Ranking minibinder variants against a nuclear pore complex subunit

The target was a nuclear pore complex subunit from Bacteroidota, possibly a single domain of it: METIKILGTDDTPSVTLDAANDLFEISGRSLPEDVTAFYAPILAWLDEYAGSPNAKTVFTFKLVYFNTASSKLLLDVLMKLEEIHSDGHEVLVRWCYPEDDEDMRDAGEEYADIVDIPFEQVSYEVA

The starting minibinder was: MSDREELEEAVAELGGIFLRIIERMDRKYPALRDSPEELARALEDIIVSIRAMYARKIARRRQ

Predicted starting complex, target first:
Amino acid sequence: METIKILGTDDTPSVTLDAANDLFEISGRSLPEDVTAFYAPILAWLDEYAGSPNAKTVFTFKLVYFNTASSKLLLDVLMKLEEIHSDGHEVLVRWCYPEDDEDMRDAGEEYADIVDIPFEQVSYEVA
Amino acid sequence: MSDREELEEAVAELGGIFLRIIERMDRKYPALRDSPEELARALEDIIVSIRAMYARKIARRRQ
């Protein structure tokens, strides 16, 4: 499969989708001008990946903010992962949050309550 | 009847969870809060997604 590598900006996240190297990450801030256009290639990539996924997929979210429109698209990403998991492939969501950011920690817990896939909540130090 | 009520309760519960996610992000950056129109559109899409998730969960249950 082709690799996706999108460089982040102040308002759009960094995205790496690289099945051959087991790298699946969305990080940074998500408030793109056209959220549907931004996430469309990511969702299309996941649709293709779901046809022949790796035996184990660890998908990392390392976000510091996302707006309401992005929150729905993030649910769409999680639903693609849930589909892979329900088809019998191992999936783990790694939800990373700054150690002093209770709202981001709790948002991860809320997403974990919506979708039926395992989550791992990981705090990190803010330098 | 009963299945419909179960679905409606699930949609309400999961929708409430998602609204809490939105509230948490709005608390961090109130000036970036979506317009009522953008929020309404997002909520409609979320409801459709939740109904699809719930239908899949029911289908996975053994009879």

All structures here were modeled rather than measured, so read every effect on binding as a prediction.

The first variant, I17F/R27N, had essentially no predicted effect on binding. In the binder's first helix, Phe17 kept isoleucine's contacts with target Glu110 and Ile114 and also reached Tyr111, but binder Phe18 lost its packing on target Tyr111 and Ile114. Asn27 gave up arginine's salt bridge to target Asp103. The starting sequence remained the best design so far.

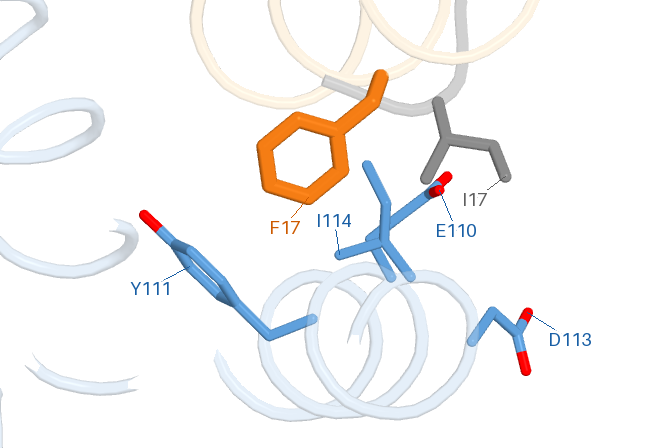
I17F with target Glu110, Tyr111, Asp113 and Ile114, showing the old side chain in gray, the new one in orange and target residues in blue. The close-ups each come from a single predicted structure, whose polar contacts are dashed; the text goes by what most predictions agree on, which may be fewer bonds.

Introducing M25H was predicted to lower binding sharply. Binder Met25 had rested against target Tyr65, Phe66, Asp103 and Met104, whereas the histidine variant could not be placed reliably. A rigid, polar ring probably suited this largely hydrophobic patch less than flexible methionine did.

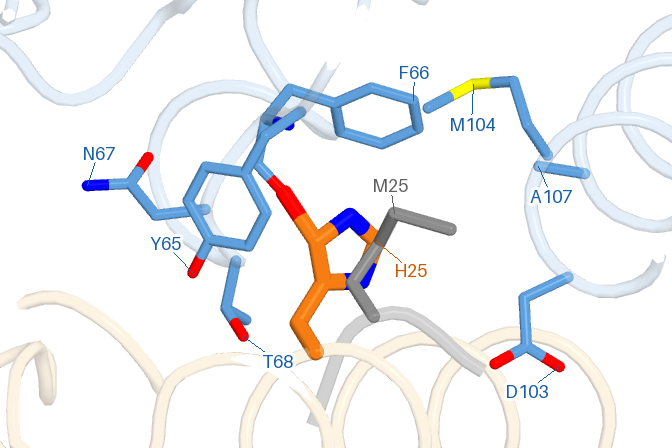
M25H with target Tyr65, Phe66, Asp103 and Met104.

Under the R24L variant, the modeled interaction was strongly disfavored. Binder Arg24 had formed salt bridges with target Asp106 and Glu110 and touched Asp103. With leucine, no convincing complex emerged, suggesting that this acidic stretch of helix needed a positive partner.

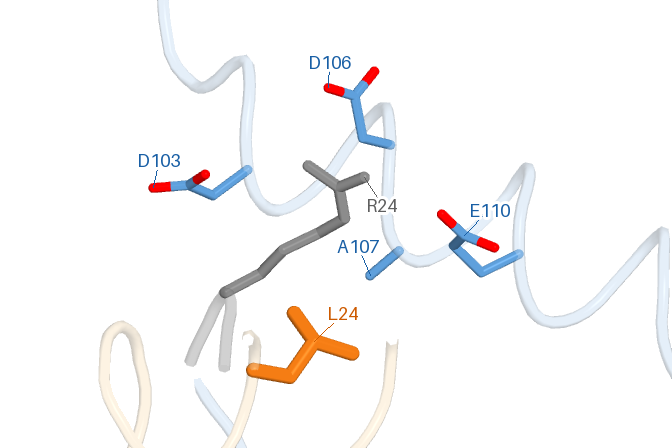
R24L overlaid on the earlier design's pose, with target Asp103, Asp106, Ala107 and Glu110.

K28F was expected to make a far worse binder. Binder Lys28 had paired with target Asp101 and hydrogen-bonded to the backbone of Val64. Phenylalanine can do neither, which may explain why the variant's position on the target became uncertain.

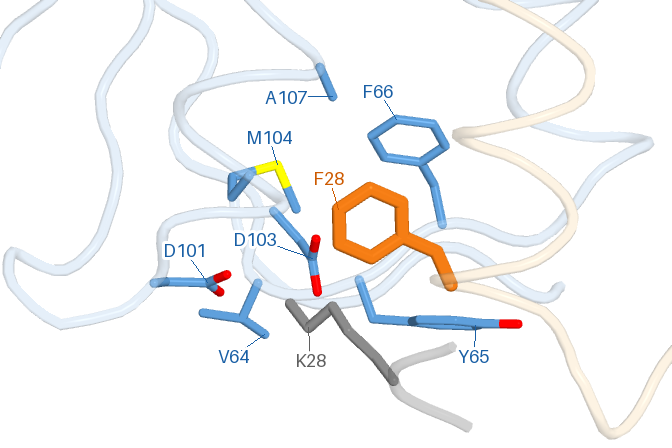
K28F overlaid on the earlier design's pose, with target Val64, Tyr65, Asp101 and Asp103.

R24K/Y29E was predicted to be highly favorable and became the best design so far. Binder Lys24 kept the salt bridge to target Glu110, lost the one to Asp106 and touched Ala107. In the binder's loop, Glu29 lay against target Tyr65 as tyrosine had, while adding a salt bridge to target Arg29. That charge pair was a plausible source of the gain, although this variant alone could not separate the mutations.

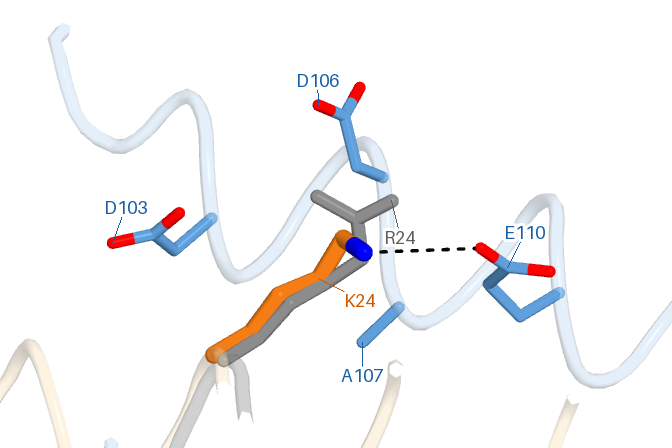
R24K with target Asp103, Asp106, Ala107 and Glu110.

Introducing D26N raised predicted binding, and the mutation was carried forward. Binder Asp26 had made no lasting contact, and Asn26 only grazed target Thr68. Farther away, binder Arg60 gained a salt bridge to target Glu83. Removing a negative charge may have helped against an acidic target, but the local contacts explained little.

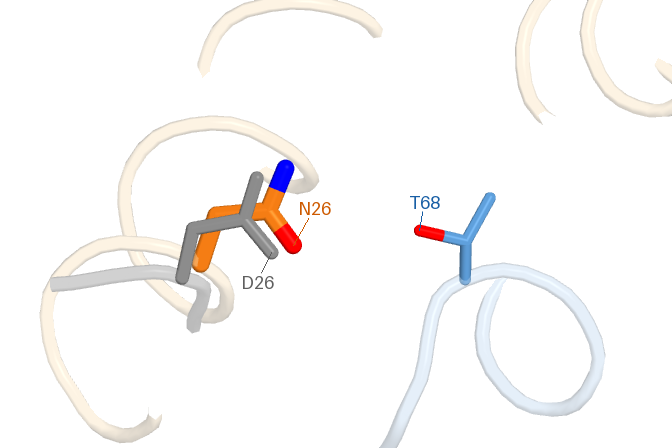
D26N with target Thr68.

Under the D45Y variant, the computed interaction was strongly disfavored relative to the best design so far. At this position in the binder's second helix, both aspartate and tyrosine lay against target Lys72. Losing a negative charge near that lysine, or adding a bulky ring, could have been responsible.

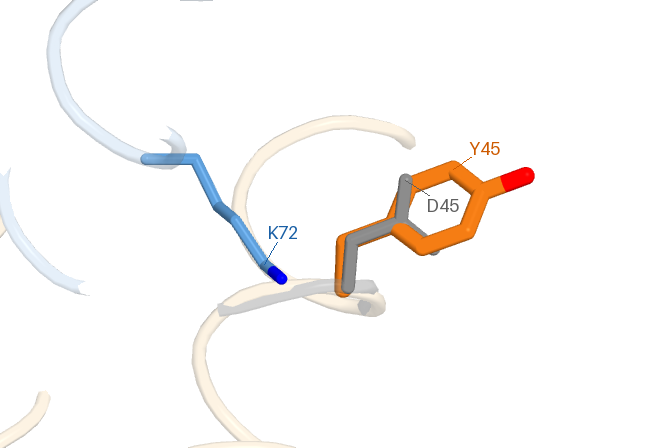
D45Y with target Lys72.

K57H/R60K was predicted to give a much poorer binder. His57 lost the salt bridge that binder Lys57 had made with target Glu82. Binder Lys60 exchanged arginine's bridge to target Glu83 for one to Asp87 and a hydrogen bond to Ser86. The new contacts apparently did not compensate, though neither mutation could be blamed individually.

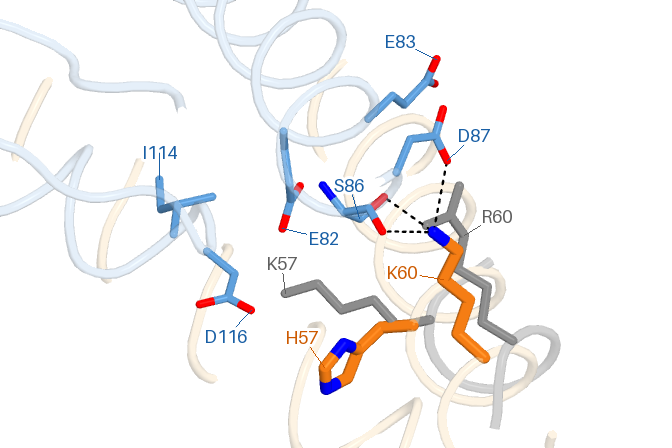
K57H/R60K with target Glu82, Glu83, Ser86 and Asp87.

I17V/M53Y was unfavorable for predicted binding. The shorter binder Val17 still met target Glu110 and Ile114 but no longer reached Asp113. Binder Tyr53 retained methionine's packing on target Met79 and Glu82 and hydrogen-bonded to Glu82, while packing on Ile114 gave way to a hydrogen bond with that residue's backbone. Lost packing at either position may have outweighed the added bonds.

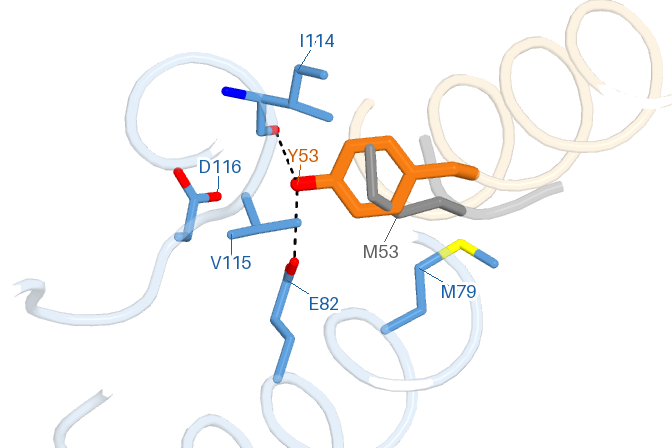
M53Y with target Met79, Glu82, Ile114 and Asp116.

Introducing E29M/D34S was expected to lower binding greatly. Binder Met29 still touched target Tyr65 but could not form the salt bridge to target Arg29. Binder Ser34 preserved aspartate's hydrogen bond and packing with target Thr68. The contacts therefore pointed toward position 29, without excluding a cost at 34.

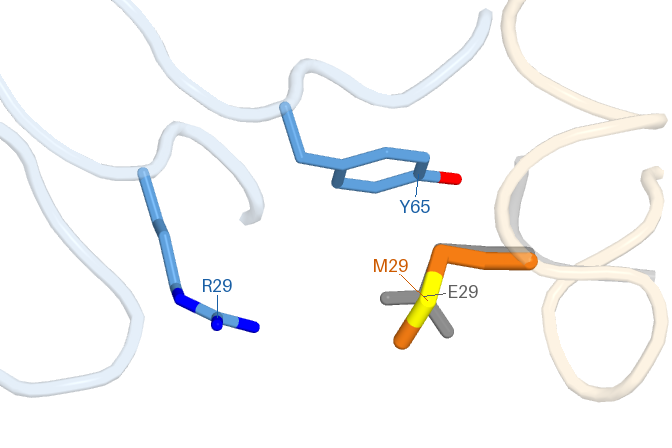
E29M with target Arg29 and Tyr65.

Under the M53R variant, interaction with the target was predicted to be disfavored. Binder Arg53 formed salt bridges with target Glu82 and Asp116 and bonded to the backbone of Ile114, but lost methionine's packing on that residue. Meanwhile, binder Lys57 lost its own bridge to Glu82, so the arginine may partly have displaced an existing interaction.

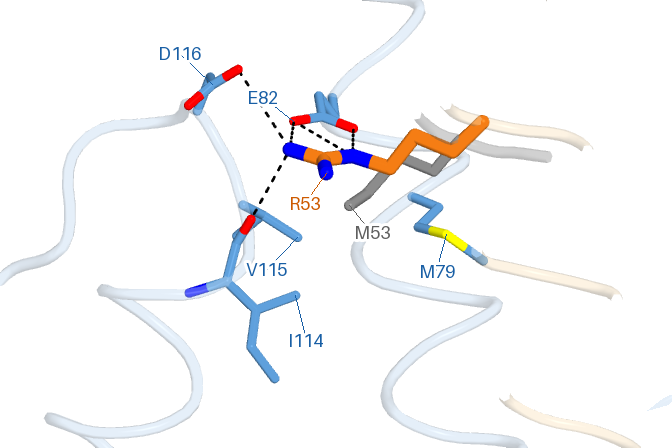
M53R with target Met79, Glu82, Ile114 and Asp116.

I21F was computed to be a far worse binder. Binder Ile21 had nestled among target Phe66, Ala107, Glu110 and Tyr111, and the phenylalanine variant yielded no trustworthy arrangement. Since both side chains are hydrophobic, the ring's size or shape was the likely problem.

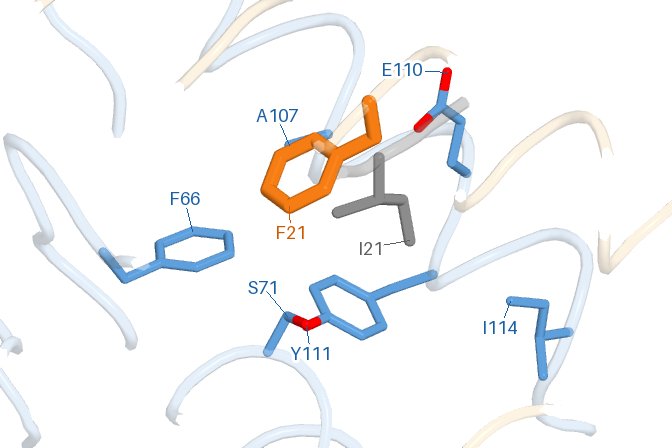
I21F with target Phe66, Ala107, Glu110 and Tyr111.

K24R/M53F had no clear effect on predicted binding and was not kept. Binder Arg24 retained lysine's salt bridge to target Glu110 and added bridges to Asp103 and Asp106. Binder Phe53 stayed on target Met79 and Glu82 but lost Ile114. Each mutation may have been neutral, or their effects may have canceled.

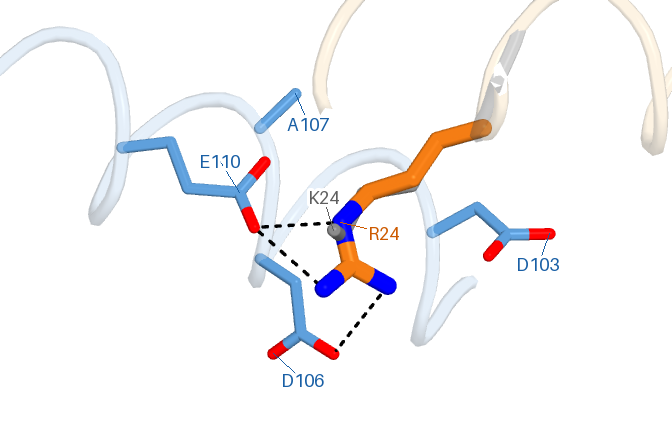
K24R with target Asp103, Asp106, Ala107 and Glu110.

Introducing L14Y lowered the modeled binding. Binder Leu14 had only brushed target Asp113 and Ile114, whereas Tyr14 packed against Ile114. Nearby, binder Ile17 lost contact with target Asp113. The larger ring may have disturbed its neighbors, but the contacts offered no firm explanation.

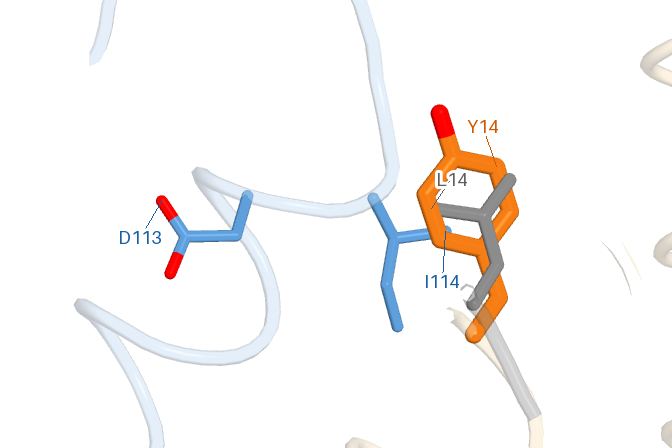
L14Y with target Asp113 and Ile114.

Under the E29P variant, the predicted interaction was heavily disfavored. Proline lost both the salt bridge to target Arg29 and the packing on target Tyr65, and it may also have constrained the binder's loop. Together with the tyrosine and methionine designs, this supported a preference for a negative charge here.

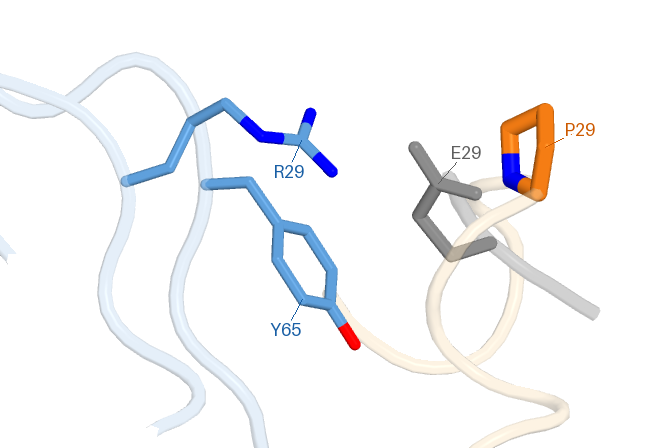
E29P with target Arg29 and Tyr65.

I46A was predicted to make a better binder and became the best design so far. Binder Ala46 touched target Lys72 just as isoleucine had. Binder Phe18 gained contact with target Lys72 while losing Tyr111, and binder Met25 and Lys28 settled against target Tyr65. The smaller side chain may have let the helices seat more comfortably, even though binder Arg27 lost its bridge to target Asp103.

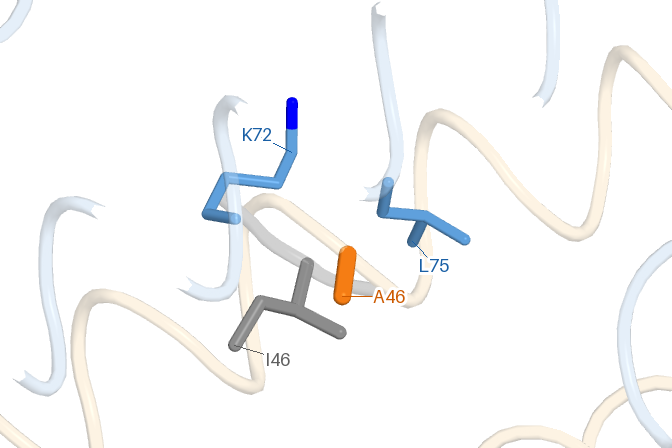
I46A with target Lys72 and Leu75.

M25Y was strongly unfavorable in the binding prediction. Binder Tyr25 kept methionine's contacts with target Tyr65, Phe66 and Met104, reached Asp103 and Ala107, and hydrogen-bonded to the target backbone. Those additions did not explain the decline, although binder Lys28 did lose contact with target Tyr65. As with histidine, a rigid polar ring may have fitted poorly.

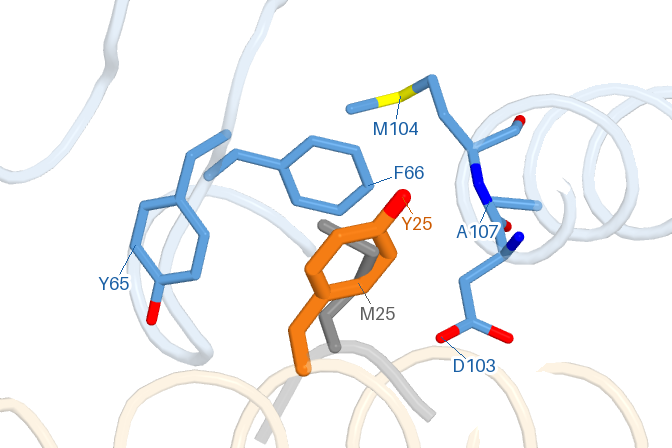
M25Y with target Tyr65, Phe66, Asp103, Met104 and Ala107.

Introducing D45E was expected to leave binding intact, and the best design so far kept Asp45. Glutamate lay against target Lys72 as aspartate had, with no changes elsewhere. Set beside D45Y, this suggested that either acid suited the position.

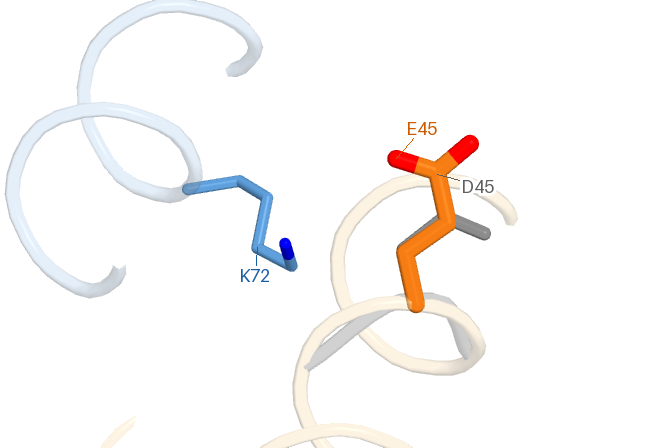
D45E with target Lys72.

Under the L32V variant, the modeled interaction was essentially unaffected, and Leu32 was retained. In the binder's loop, valine maintained leucine's packing on target Leu31 and Tyr65, so a somewhat smaller hydrophobic side chain appeared sufficient.

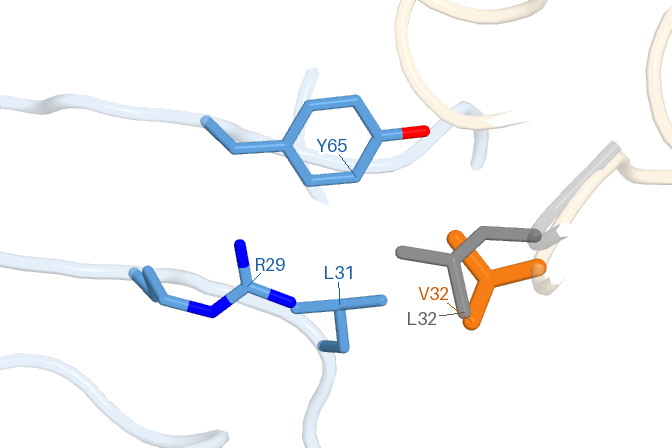
L32V with target Arg29, Leu31 and Tyr65.

The best design overall carried R24K/D26N/Y29E/I46A, had a confidently modeled interface and was predicted to bind far better than the start. Its sequence was: MSDREELEEAVAELGGIFLRIIEKMNRKEPALRDSPEELARALEDAIVSIRAMYARKIARRRQ

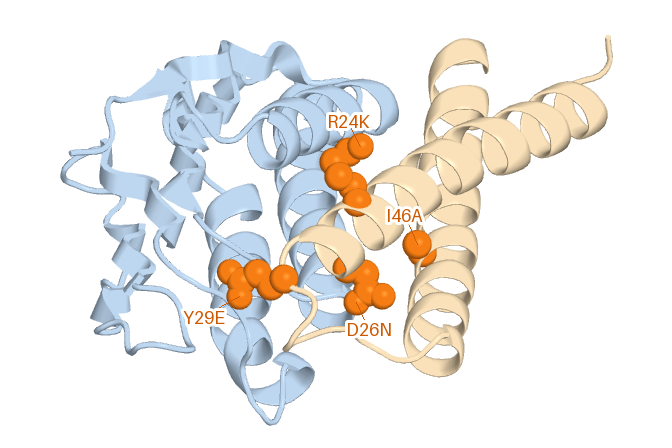
The final complex, with the target in pale blue, the binder in pale orange and the side chains changed by R24K/D26N/Y29E/I46A as orange spheres.

Taken together, the predictions favored a closely fitted hydrophobic center. Binder Ile21 and Met25 covered the patch around target Phe66, Met104 and Tyr111, and every ring tried at those positions fared much worse. Binder Ile17 and Phe18 extended the packing to target Ile114, while leucine or valine at binder position 32 met target Leu31 and Tyr65. On the second helix, small Ala46 was preferred to isoleucine beside target Lys72, and Met53 to arginine beside target Met79.

Around that center, the predictions favored complementary charges. On the binder, that meant lysine or arginine at 24 facing target Glu110, lysine at 28 facing target Asp101, and Lys57 and Arg60 near target Glu82, Glu83, Asp87 and Asp116. It also meant an acid at 45 beside target Lys72, and neutral asparagine rather than aspartate at 26. Glutamate was favored at 29, near target Arg29, although their salt bridge was absent from the final model. The changes to avoid were removing those complementary charges and crowding well-packed positions with larger side chains, even ones that offered extra hydrogen bonds or salt bridges.